# Reading a Binder Interface on eS24, Residue by Residue

## The two chains

The target was the small ribosomal subunit protein eS24 from the TACK group of archaea, possibly one domain of it. The binder was a helical minibinder of 91 residues.

Target sequence: MEEAIEVVSKVSRKSIPRREYEIKVKHAGRGIPSRAELRKMLIPNLRENPDTTVIVKILGETGLQESKVIVHAYDDRGVMELFEPGHVLRKNFQIEEKEGEEGDKG

Starting binder sequence: DAELTRMVQEILPGVSDRNVRTLVRLIRWQARQVLKLDSPGEQQALIAENGAVNAAVIIRKFGLDPSRFDEIKSGWMDVLTQAVREVAAEQ

Predicted structure:
């Protein structure tokens, strides 16, 4: 495993029942890891529940050897679905999208 | 709780029973965070912050007019105040 993971910050909100992580992932000349790869790599290391945890953003720039990853972890699935945009939920949970393809966008 | 459910429904009459139940769970969680604070001033500040957070989420999630923010925030602060009373009484 050549990707290095650094938890830059972890914030527990008082108003939103979630933990917000900022993580640096060093991928040393490899492309930015996919969301699925990041979920598999990060969520167990954070000791969070994959059913209530989402990769929100993957921020990389041309030429960078690392990416910034924003993760939100919840204790309640329904509350997660309230706070997270639909596209974030779809990308994280591999929801069957056979009937709702008009939501894809950059 | 039936009382919180009715209060949420009064603010959001068109929202599904499932979403109302989720909002009640959220509000009760927020009440527990308020009760962890010792200072009444801190408690009131957190109630106001949660009202703003909840109003913003509701407007975005349910596609409501952003101009209703202050109205919805005020309603949520009332619901949260009630939830604090109920959660405190359950302890």
């Amino acid at each position: 495993m050549e990707e290095a993971i650094e938890v830059v910050s972890k914030v527990s909100r008082k108003s939103i029942p979630r933990r917000e992580y900022e993580i640096k992932v060093k991928h040393a000349g490899r492309g930015i890891p996919s969301r699925a790869e990041l979920r598999k790599m990060l969520i167990p290391n954070l000791r969070e529940n994959p059913d209530t945890t989402v990769i929100v953003k993957i921020l990389g720039e041309t030429g960078l050897q690392e990416s910034k990853v924003i993760v939100h972890a919840y204790d309640d699935r329904g509350v997660m679905e309230l706070f997270e945009p639909g596209h974030v939920l779809r990308k994280n949970f591999q929801i069957e999208e056979k009937e709702g393809e008009e939501g894809d966008k950059g | 709780d039936a009382e919180l459910t009715r209060m949420v429904q009064e603010i959001l009459p068109g929202v599904s029973d499932r979403n109302v139940r989720t909002l009640v769970r959220l509000i009760r969680w927020q009440a527990r965070q308020v009760l962890k604070l010792d200072s009444p001033g801190e408690q009131q500040a957190l109630i106001a912050e949660n009202g703003a957070v909840n109003a913003a989420v509701i407007i975005r999630k349910f596609g409501l007019d952003p101009s209703r923010f202050d109205e919805i925030k005020s309603g949520w602060m009332d619901v949260l105040t009630q939830a604090v009373r109920e959660v405190a009484a359950e302890q």

Every structure and every binding effect described here was computed, not measured.

## The site

The binder lay across two stretches of the target: the loop from Arg13 to Pro17, and the helix carrying Gly78, Val79, Glu81, Leu82 and Phe83. The binder's helices 2 and 3 made the contacts. On helix 2, Leu26 and Trp29 covered nonpolar ground around the target's Pro17, while Arg18 and Arg25 formed salt bridges with its Glu81 and Asp76. On helix 3, Glu49 and Asn50 met the target's Ser15, Val53 and Val57 lay against its Phe83, and Arg60 and Lys61 hydrogen-bonded to its backbone.

Each variant below was compared with the reference, meaning the best design up to that point.

## Helix 2 over the Lys14–Pro17 loop

The first variant combined tyrosine in place of Trp29, on helix 2, with phenylalanine in place of Asn50, on helix 3. It was predicted to bind worse, and the reference stayed. Trp29 had covered the target's Lys14, Ser15, Ile16 and Pro17; Tyr29 kept only Pro17. Phe50 touched Lys14 and Ser15 but lost Asn50's hydrogen bond to Ser15. The smaller ring probably covered the loop less well, though the pair was not separated.

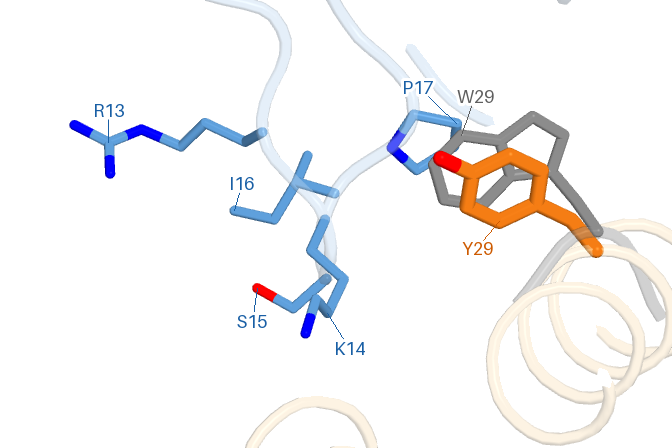
Close-up of tyrosine in place of Trp29 near the target's Arg13, Lys14, Ser15, Ile16 and Pro17, with the old side chain gray, the new one orange and the target blue. In every panel, a dashed line is a polar contact in that particular model; a bond that most other predictions lack is treated as absent in the text.

Next, isoleucine replaced both Leu26 and Trp29 on helix 2. By the model, this pair was much less likely to bind, so it was dropped. Leu26 had rested against the target's Pro17, Val79 and Phe83, beside Trp29's patch. The variant had no reliable predicted placement, so its new contacts cannot be read. Losing the broad indole is a likely part of the cause.

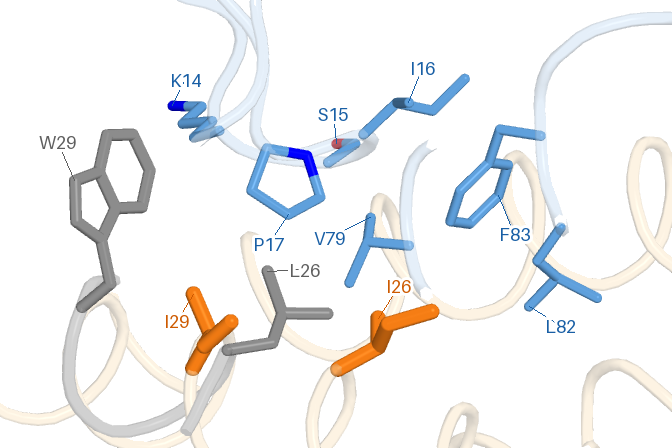
Close-up of isoleucine in place of Leu26 and Trp29, with the target's Lys14, Ser15, Ile16, Pro17, Val79, Leu82 and Phe83.

The third variant put asparagine in place of Gln30, also on helix 2. It was predicted to be neutral, and the reference did not change. Gln30 had hydrogen-bonded to the backbone of the target's Ser15; the shorter Asn30 only grazed Lys14 and Ser15. That hydrogen bond apparently contributed little on balance.

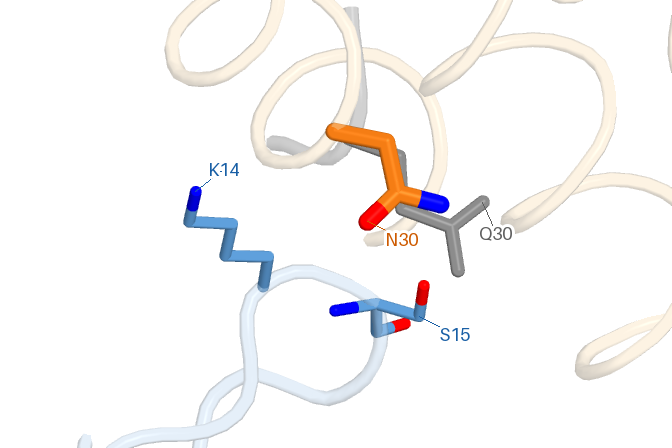
Close-up of asparagine in place of Gln30, with the target's Lys14 and Ser15.

## Helix 3 beside Leu82 and Phe83

Glycine then took the place of Asn54 on helix 3. The replacement was predicted to be beneficial, and it was carried forward in a new reference. Neither residue had a steady contact with the target, so the contacts do not explain the gain. It is a surprising one, since glycine usually makes a helix more flexible.

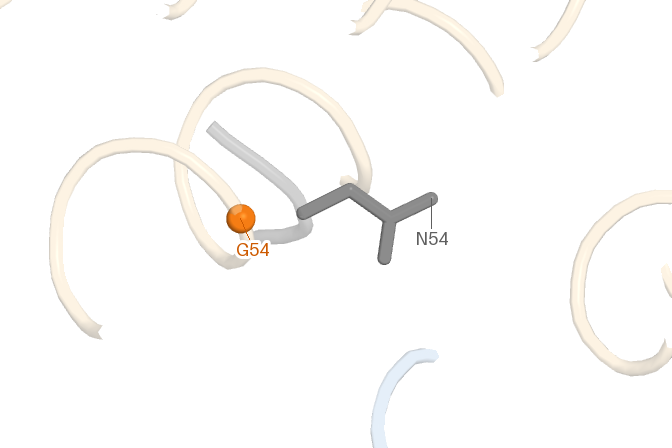
Close-up of glycine in place of Asn54, where no target residue is close enough to be drawn.

Tyrosine in place of Arg60, further along helix 3, was predicted to weaken binding and was not kept. Arg60 had hydrogen-bonded to the backbone of the target's Leu82 and Phe83. Tyr60 made no steady contact, and the binder's Leu23 also lost its hold on Leu82. Tyrosine, though polar at its tip, seems a poor substitute for arginine's long, charged side chain here.

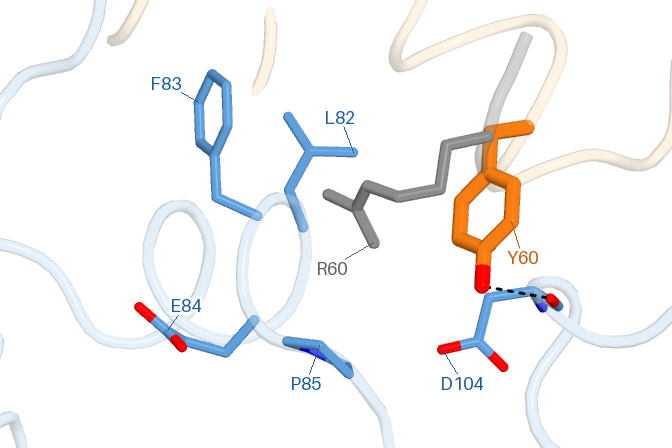
Close-up of tyrosine in place of Arg60, with the target's Leu82, Phe83, Glu84, Pro85 and Asp104.

Three replacements came together next: lysine for Leu23 on helix 2, and asparagine for Arg60 and leucine for Phe62 on helix 3. The set was predicted to be strongly deleterious, leaving the reference as it was. Leu23 had touched the target's Leu82, Arg60 had held the backbone there, and Phe62 had only brushed Asp104. No trustworthy placement was predicted for the variant. A charge in place of Leu23's nonpolar contact may have hurt, but the three effects cannot be separated.

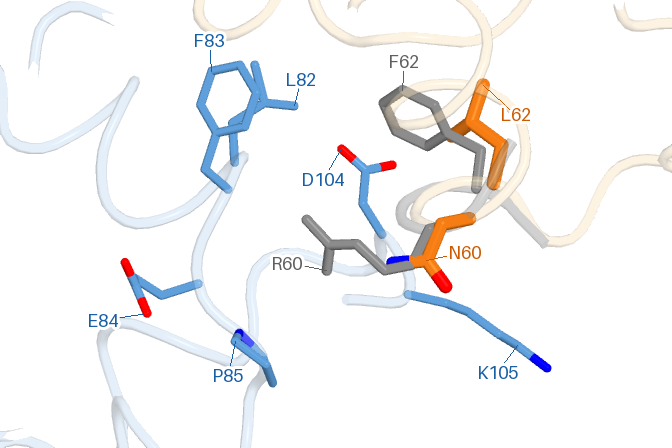
Close-up of asparagine in place of Arg60 and leucine in place of Phe62, with the variant laid onto the earlier design's pose and the target's Leu82, Phe83, Glu84, Pro85, Asp104 and Lys105 drawn.

## The two ends of helix 2

Aspartate in place of Gln33, on helix 2, was predicted to be very harmful, and it was rejected. Both side chains merely skimmed the target's Lys14. Elsewhere, Gln30 and Arg60 lost hydrogen bonds to the backbone of Ser15 and Leu82, and Asn50 lost its packing against Ser15. An acid near a lysine might look promising, and the contacts at position 33 itself do not explain the size of the drop.

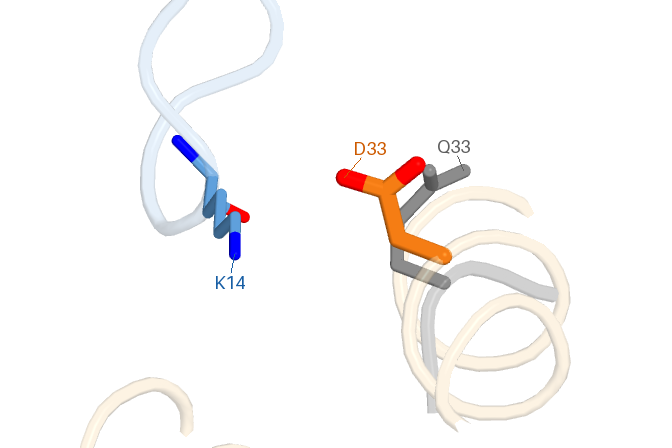
Close-up of aspartate in place of Gln33, with the target's Lys14.

The following variant joined methionine for Asn19 on helix 2 with isoleucine for Val57 and serine for Lys61 on helix 3. It was less likely to bind, by the model, and the reference held. Met19 gained contact with the target's Leu82, and Ile57 kept Val57's contacts with Leu82 and Phe83. Ser61, however, lost Lys61's hydrogen bond to the backbone of Glu81, and the binder's Leu23 came away from Leu82. Serine's short side chain may be to blame, but this remains unproven.

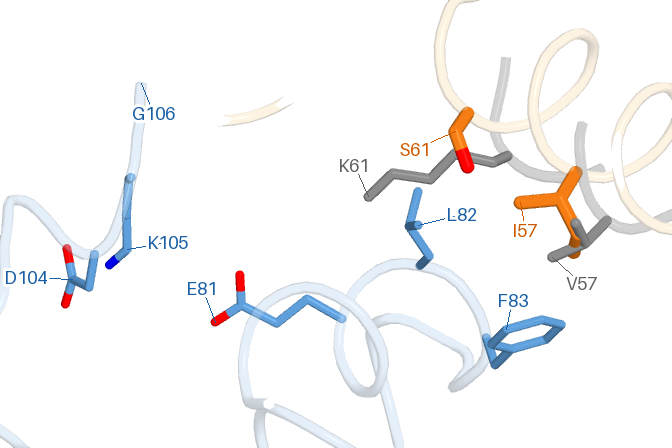
Close-up of isoleucine in place of Val57 and serine in place of Lys61, with the target's Glu81, Leu82, Phe83, Asp104, Lys105 and Gly106.

Leucine in place of Arg18, on helix 2, was predicted to be harmless, giving no reason to update the reference. Arg18 had formed a salt bridge with the target's Glu81, whereas Leu18 had no steady contact. The salt bridge probably added little net benefit, as charged groups must give up water to pair.

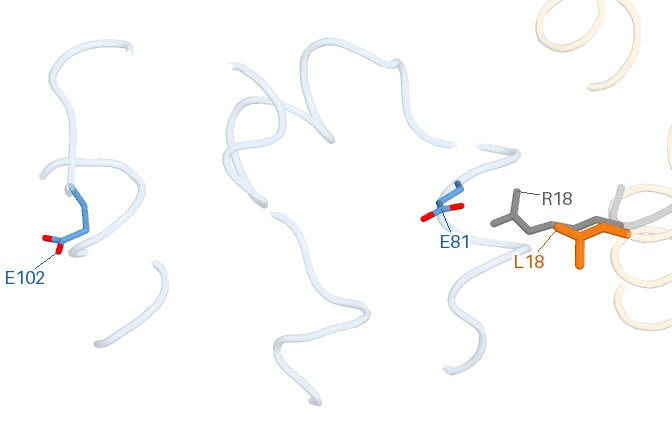
Close-up of leucine in place of Arg18, with the target's Glu81 and Glu102.

## Between the helices, at Leu82 and Phe83

Tyrosine in place of Val57, on helix 3, was predicted to bind worse and went no further. Val57 had lain against the target's Leu82 and Phe83. Tyr57 touched Ile16 and Phe83 and hydrogen-bonded to the target's own Arg18, but the whole pose shifted. Lys61 gained a hydrogen bond to the backbone of Leu82, while Arg60 lost one there, Glu49 lost its bond to Ser15, and Val53 lost Phe83. The larger ring was probably too bulky for this spot.

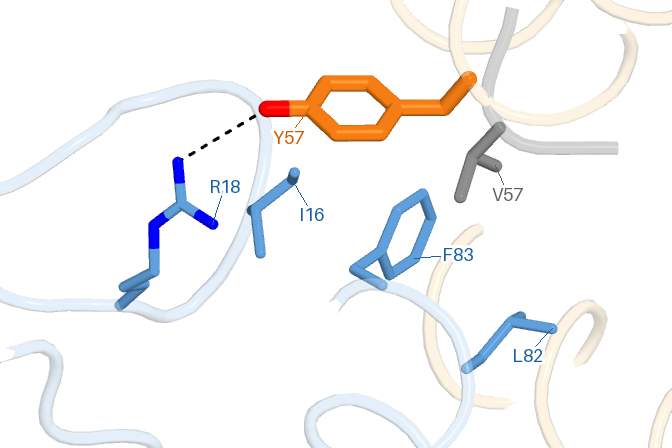
Close-up of tyrosine in place of Val57, with the target's Ile16, Arg18, Leu82 and Phe83.

The same tyrosine was then paired with threonine in place of Leu26 on helix 2. The combination was predicted to weaken binding greatly, and the reference survived. Leu26 had covered the target's Pro17, Val79 and Phe83; the variant's own placement was too uncertain to read. Since Tyr57 alone had done less damage, the smaller, more polar threonine probably added to it.

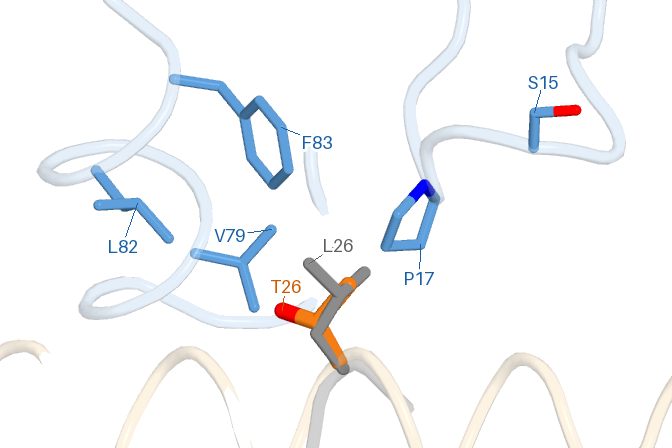
Close-up of threonine in place of Leu26, with the target's Ser15, Pro17, Val79, Leu82 and Phe83.

## Along helix 2

Aspartate in place of Asn19 was predicted to make no real difference, so the reference was retained. Neither side chain had a steady contact with the target, which fits the flat result.

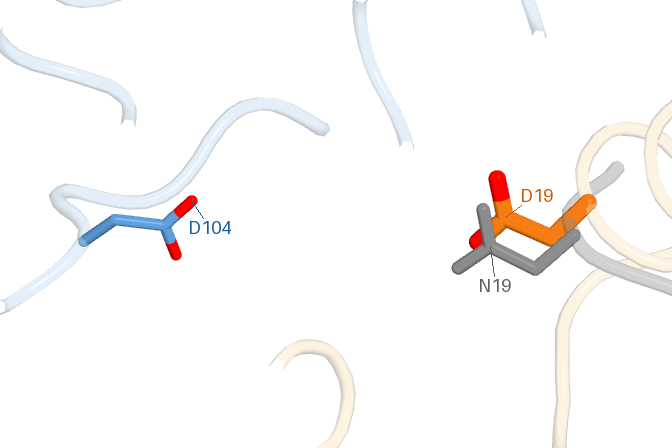
Close-up of aspartate in place of Asn19, with the target's Asp104.

Position 33 was revisited with tyrosine in place of Gln33. This was predicted to be harmful, and Gln33 remained. Tyr33 rested more firmly on the target's Lys14 than Gln33 had, yet the binder's Leu23 lost Leu82. The bulky ring may have gained one contact at the expense of another.

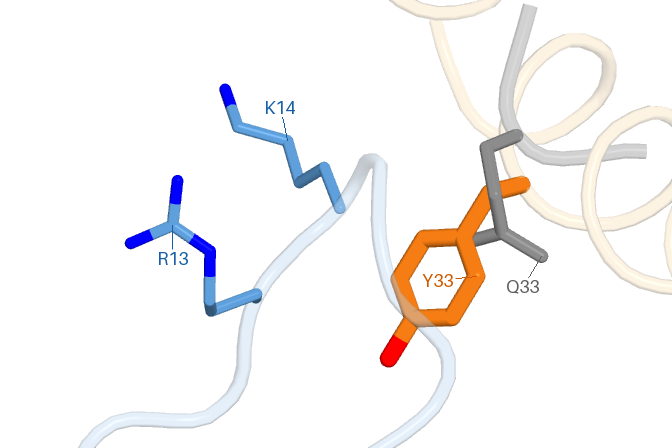
Close-up of tyrosine in place of Gln33, with the target's Arg13 and Lys14.

Tyrosine for Arg18 and proline for Thr22 were tried together. The pair was predicted to be neutral, and neither was adopted. Tyr18 exchanged the salt bridge with the target's Glu81 for a hydrogen bond. Pro22 kept Thr22's contacts with Gly78 and Val79 and added Leu82, while the binder's Arg25 packed against Asp76. Proline often disturbs helices, but no net penalty appeared here.

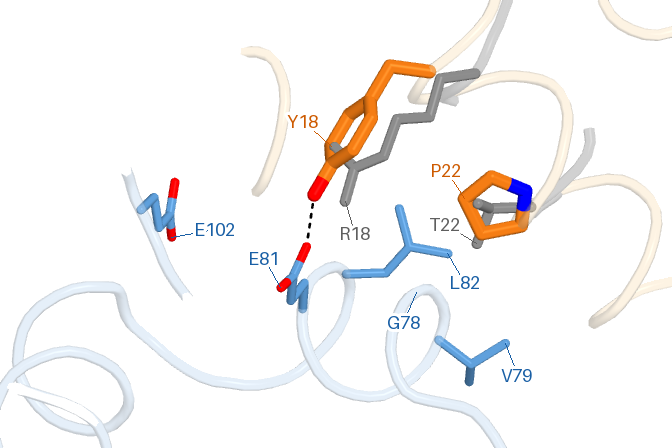
Close-up of proline in place of Thr22 and tyrosine in place of Arg18, with the target's Gly78, Val79, Glu81, Leu82 and Glu102.

Lysine in place of Leu26 and methionine in place of Trp29 formed the next pair. It was predicted to be severely deleterious, and the reference was untouched. The originals had covered the nonpolar ground from the target's Ile16 and Pro17 to Val79 and Phe83; again, no dependable placement emerged. A charged lysine probably suits that ground badly, though methionine's share is unknown.

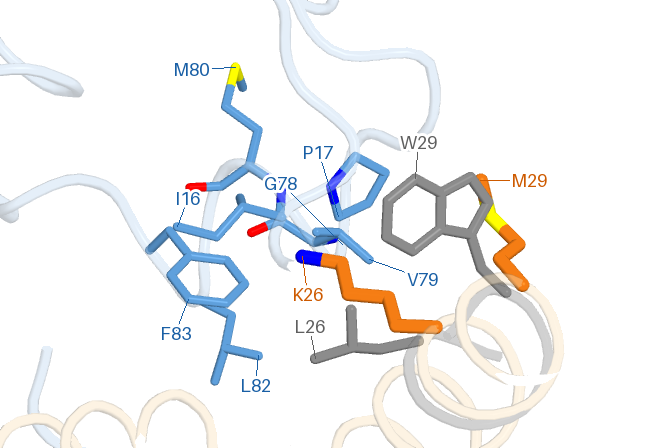
Close-up of lysine in place of Leu26 and methionine in place of Trp29, with the variant laid onto the earlier design's pose and the target's Ile16, Pro17, Gly78, Val79, Met80, Leu82 and Phe83 drawn.

Valine in place of Thr22, on helix 2, was then joined with serine in place of Asn50, on helix 3. Together they were predicted to strengthen binding, and both entered the new reference. Val22 kept the contacts with the target's Gly78 and Val79. Ser50 gave up Asn50's hydrogen bond and only skimmed Ser15, where Val53 also lost contact; Leu46 gained Lys14, and Glu49 packed against Ser15. Nonpolar valine plausibly suits Val79, but the pair shares the credit.

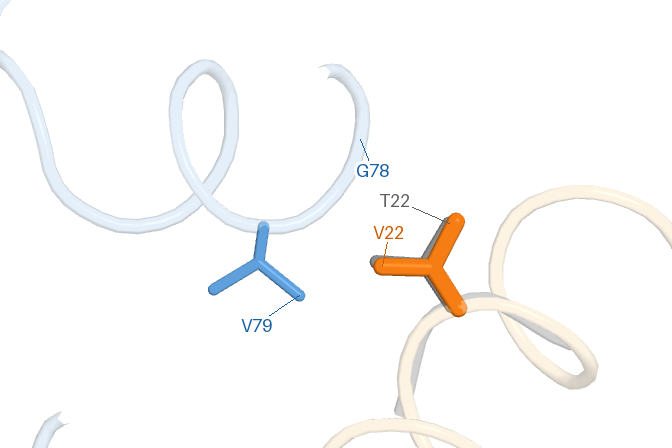
Close-up of valine in place of Thr22, with the target's Gly78 and Val79.

## Helix 3 and the binder's outer parts

Leucine in place of Val57 was predicted to be neutral, so valine stayed in the reference. Both side chains met the target's Leu82 and Phe83, and Val22 picked up Leu82 as well. One nonpolar side chain seems to have served about as well as the other.

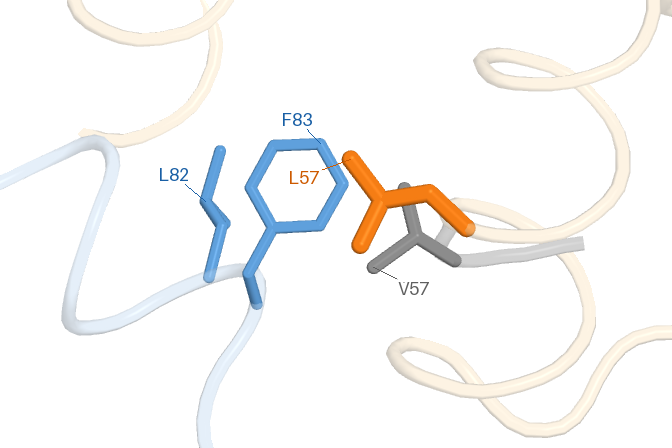
Close-up of leucine in place of Val57, with the target's Leu82 and Phe83.

Three replacements away from the target followed: arginine for Gly14 in a loop, glycine for Ala56 on helix 3, and tyrosine for Trp76 on helix 4. The set was predicted to bind better and became the reference. None of these positions had a steady target contact before or after. Gln33 now packed against the target's Lys14, and Leu46 reached Ser15. The contacts do not show how the replacements brought this about, or which of them mattered.

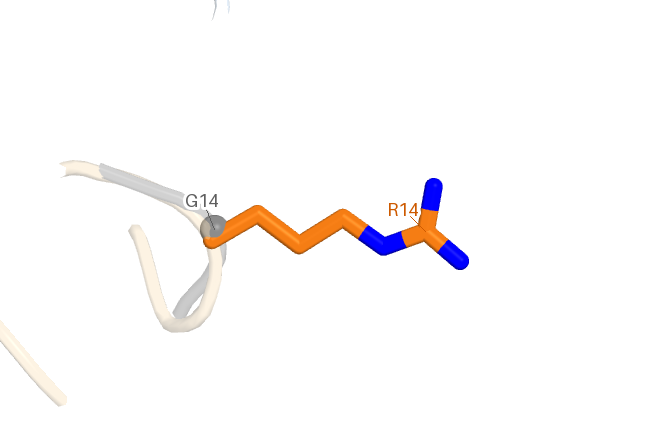
Close-up of arginine in place of Gly14, with the old binder laid onto the new pose and no target residue close enough to be drawn.

Another set put alanine in place of Leu46, isoleucine in place of Val57 and glutamine in place of Phe62, all on helix 3. It was much less likely to bind, by the model, and was discarded. Ile57 kept its predecessor's contacts. Ala46 lost the target's Lys14 and Ser15, and Gln62 lost the light touches Phe62 had made on Leu82, Asp104 and Gly106. Ser50 gained a hydrogen bond to Ser15, but Glu49 lost all contact there and Gln33 left Lys14. Alanine's smaller nonpolar surface is a likely contributor, not an isolated one.

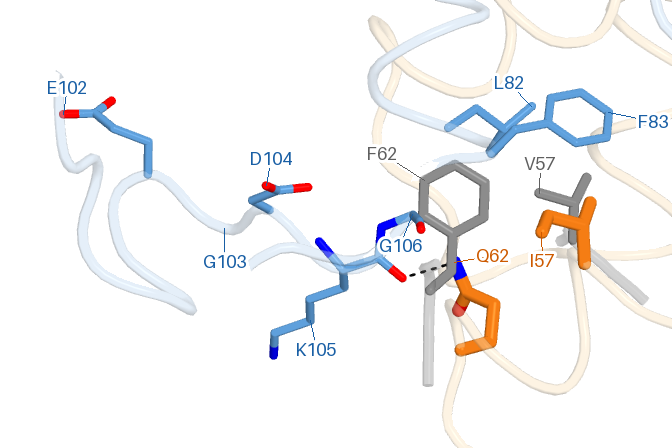
Close-up of isoleucine in place of Val57 and glutamine in place of Phe62, with the target's Leu82, Phe83, Glu102, Gly103, Asp104, Lys105 and Gly106.

## The assembled interface

The overall best design was therefore the reference carrying Arg14, Val22, Ser50, Gly54, Gly56 and Tyr76. It was predicted to bind far better than the starting design.

Final binder sequence: DAELTRMVQEILPRVSDRNVRVLVRLIRWQARQVLKLDSPGEQQALIAESGAVGAGVIIRKFGLDPSRFDEIKSGYMDVLTQAVREVAAEQ

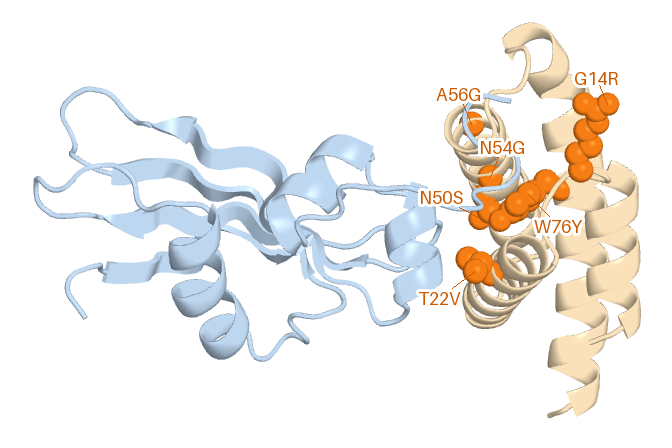
The whole final complex, with the target pale blue, the binder pale orange, and the side chains that differ from the start shown as orange spheres.

## What this target wants from a binder

The predictions favor a nonpolar core on helix 2. Position 26 appears to want leucine and position 29 a broad tryptophan, facing the target's Ile16, Pro17, Val79 and Phe83. Every variant that changed either one did worse, though neither was ever changed alone. Valine at 22 and leucine at 23 extend this surface towards Leu82, again on evidence from combined replacements.

On helix 3, position 57 favors a modest nonpolar side chain: valine and leucine were equivalent, while tyrosine was worse. Leucine at 46 looks valuable over Lys14 and Ser15, with Glu49 beside it on Ser15. Position 60 favors arginine, whose hydrogen bonds to the backbone of Leu82 and Phe83 were not replaced by tyrosine or, in a combined variant, by asparagine.

Not every polar contact carried equal weight. The salt bridge from position 18 and the hydrogen bond from position 30 could both be lost with little predicted cost. Position 33 favored glutamine over both aspartate and tyrosine, even though each might seem suited to a neighboring lysine.

The things to avoid, then, are polar or charged side chains in the nonpolar core, a bulky ring at 57, and trading away Arg60. Positions with no target contact also deserve attention: glycine at 54 was predicted to help on its own, for reasons the contacts do not reveal.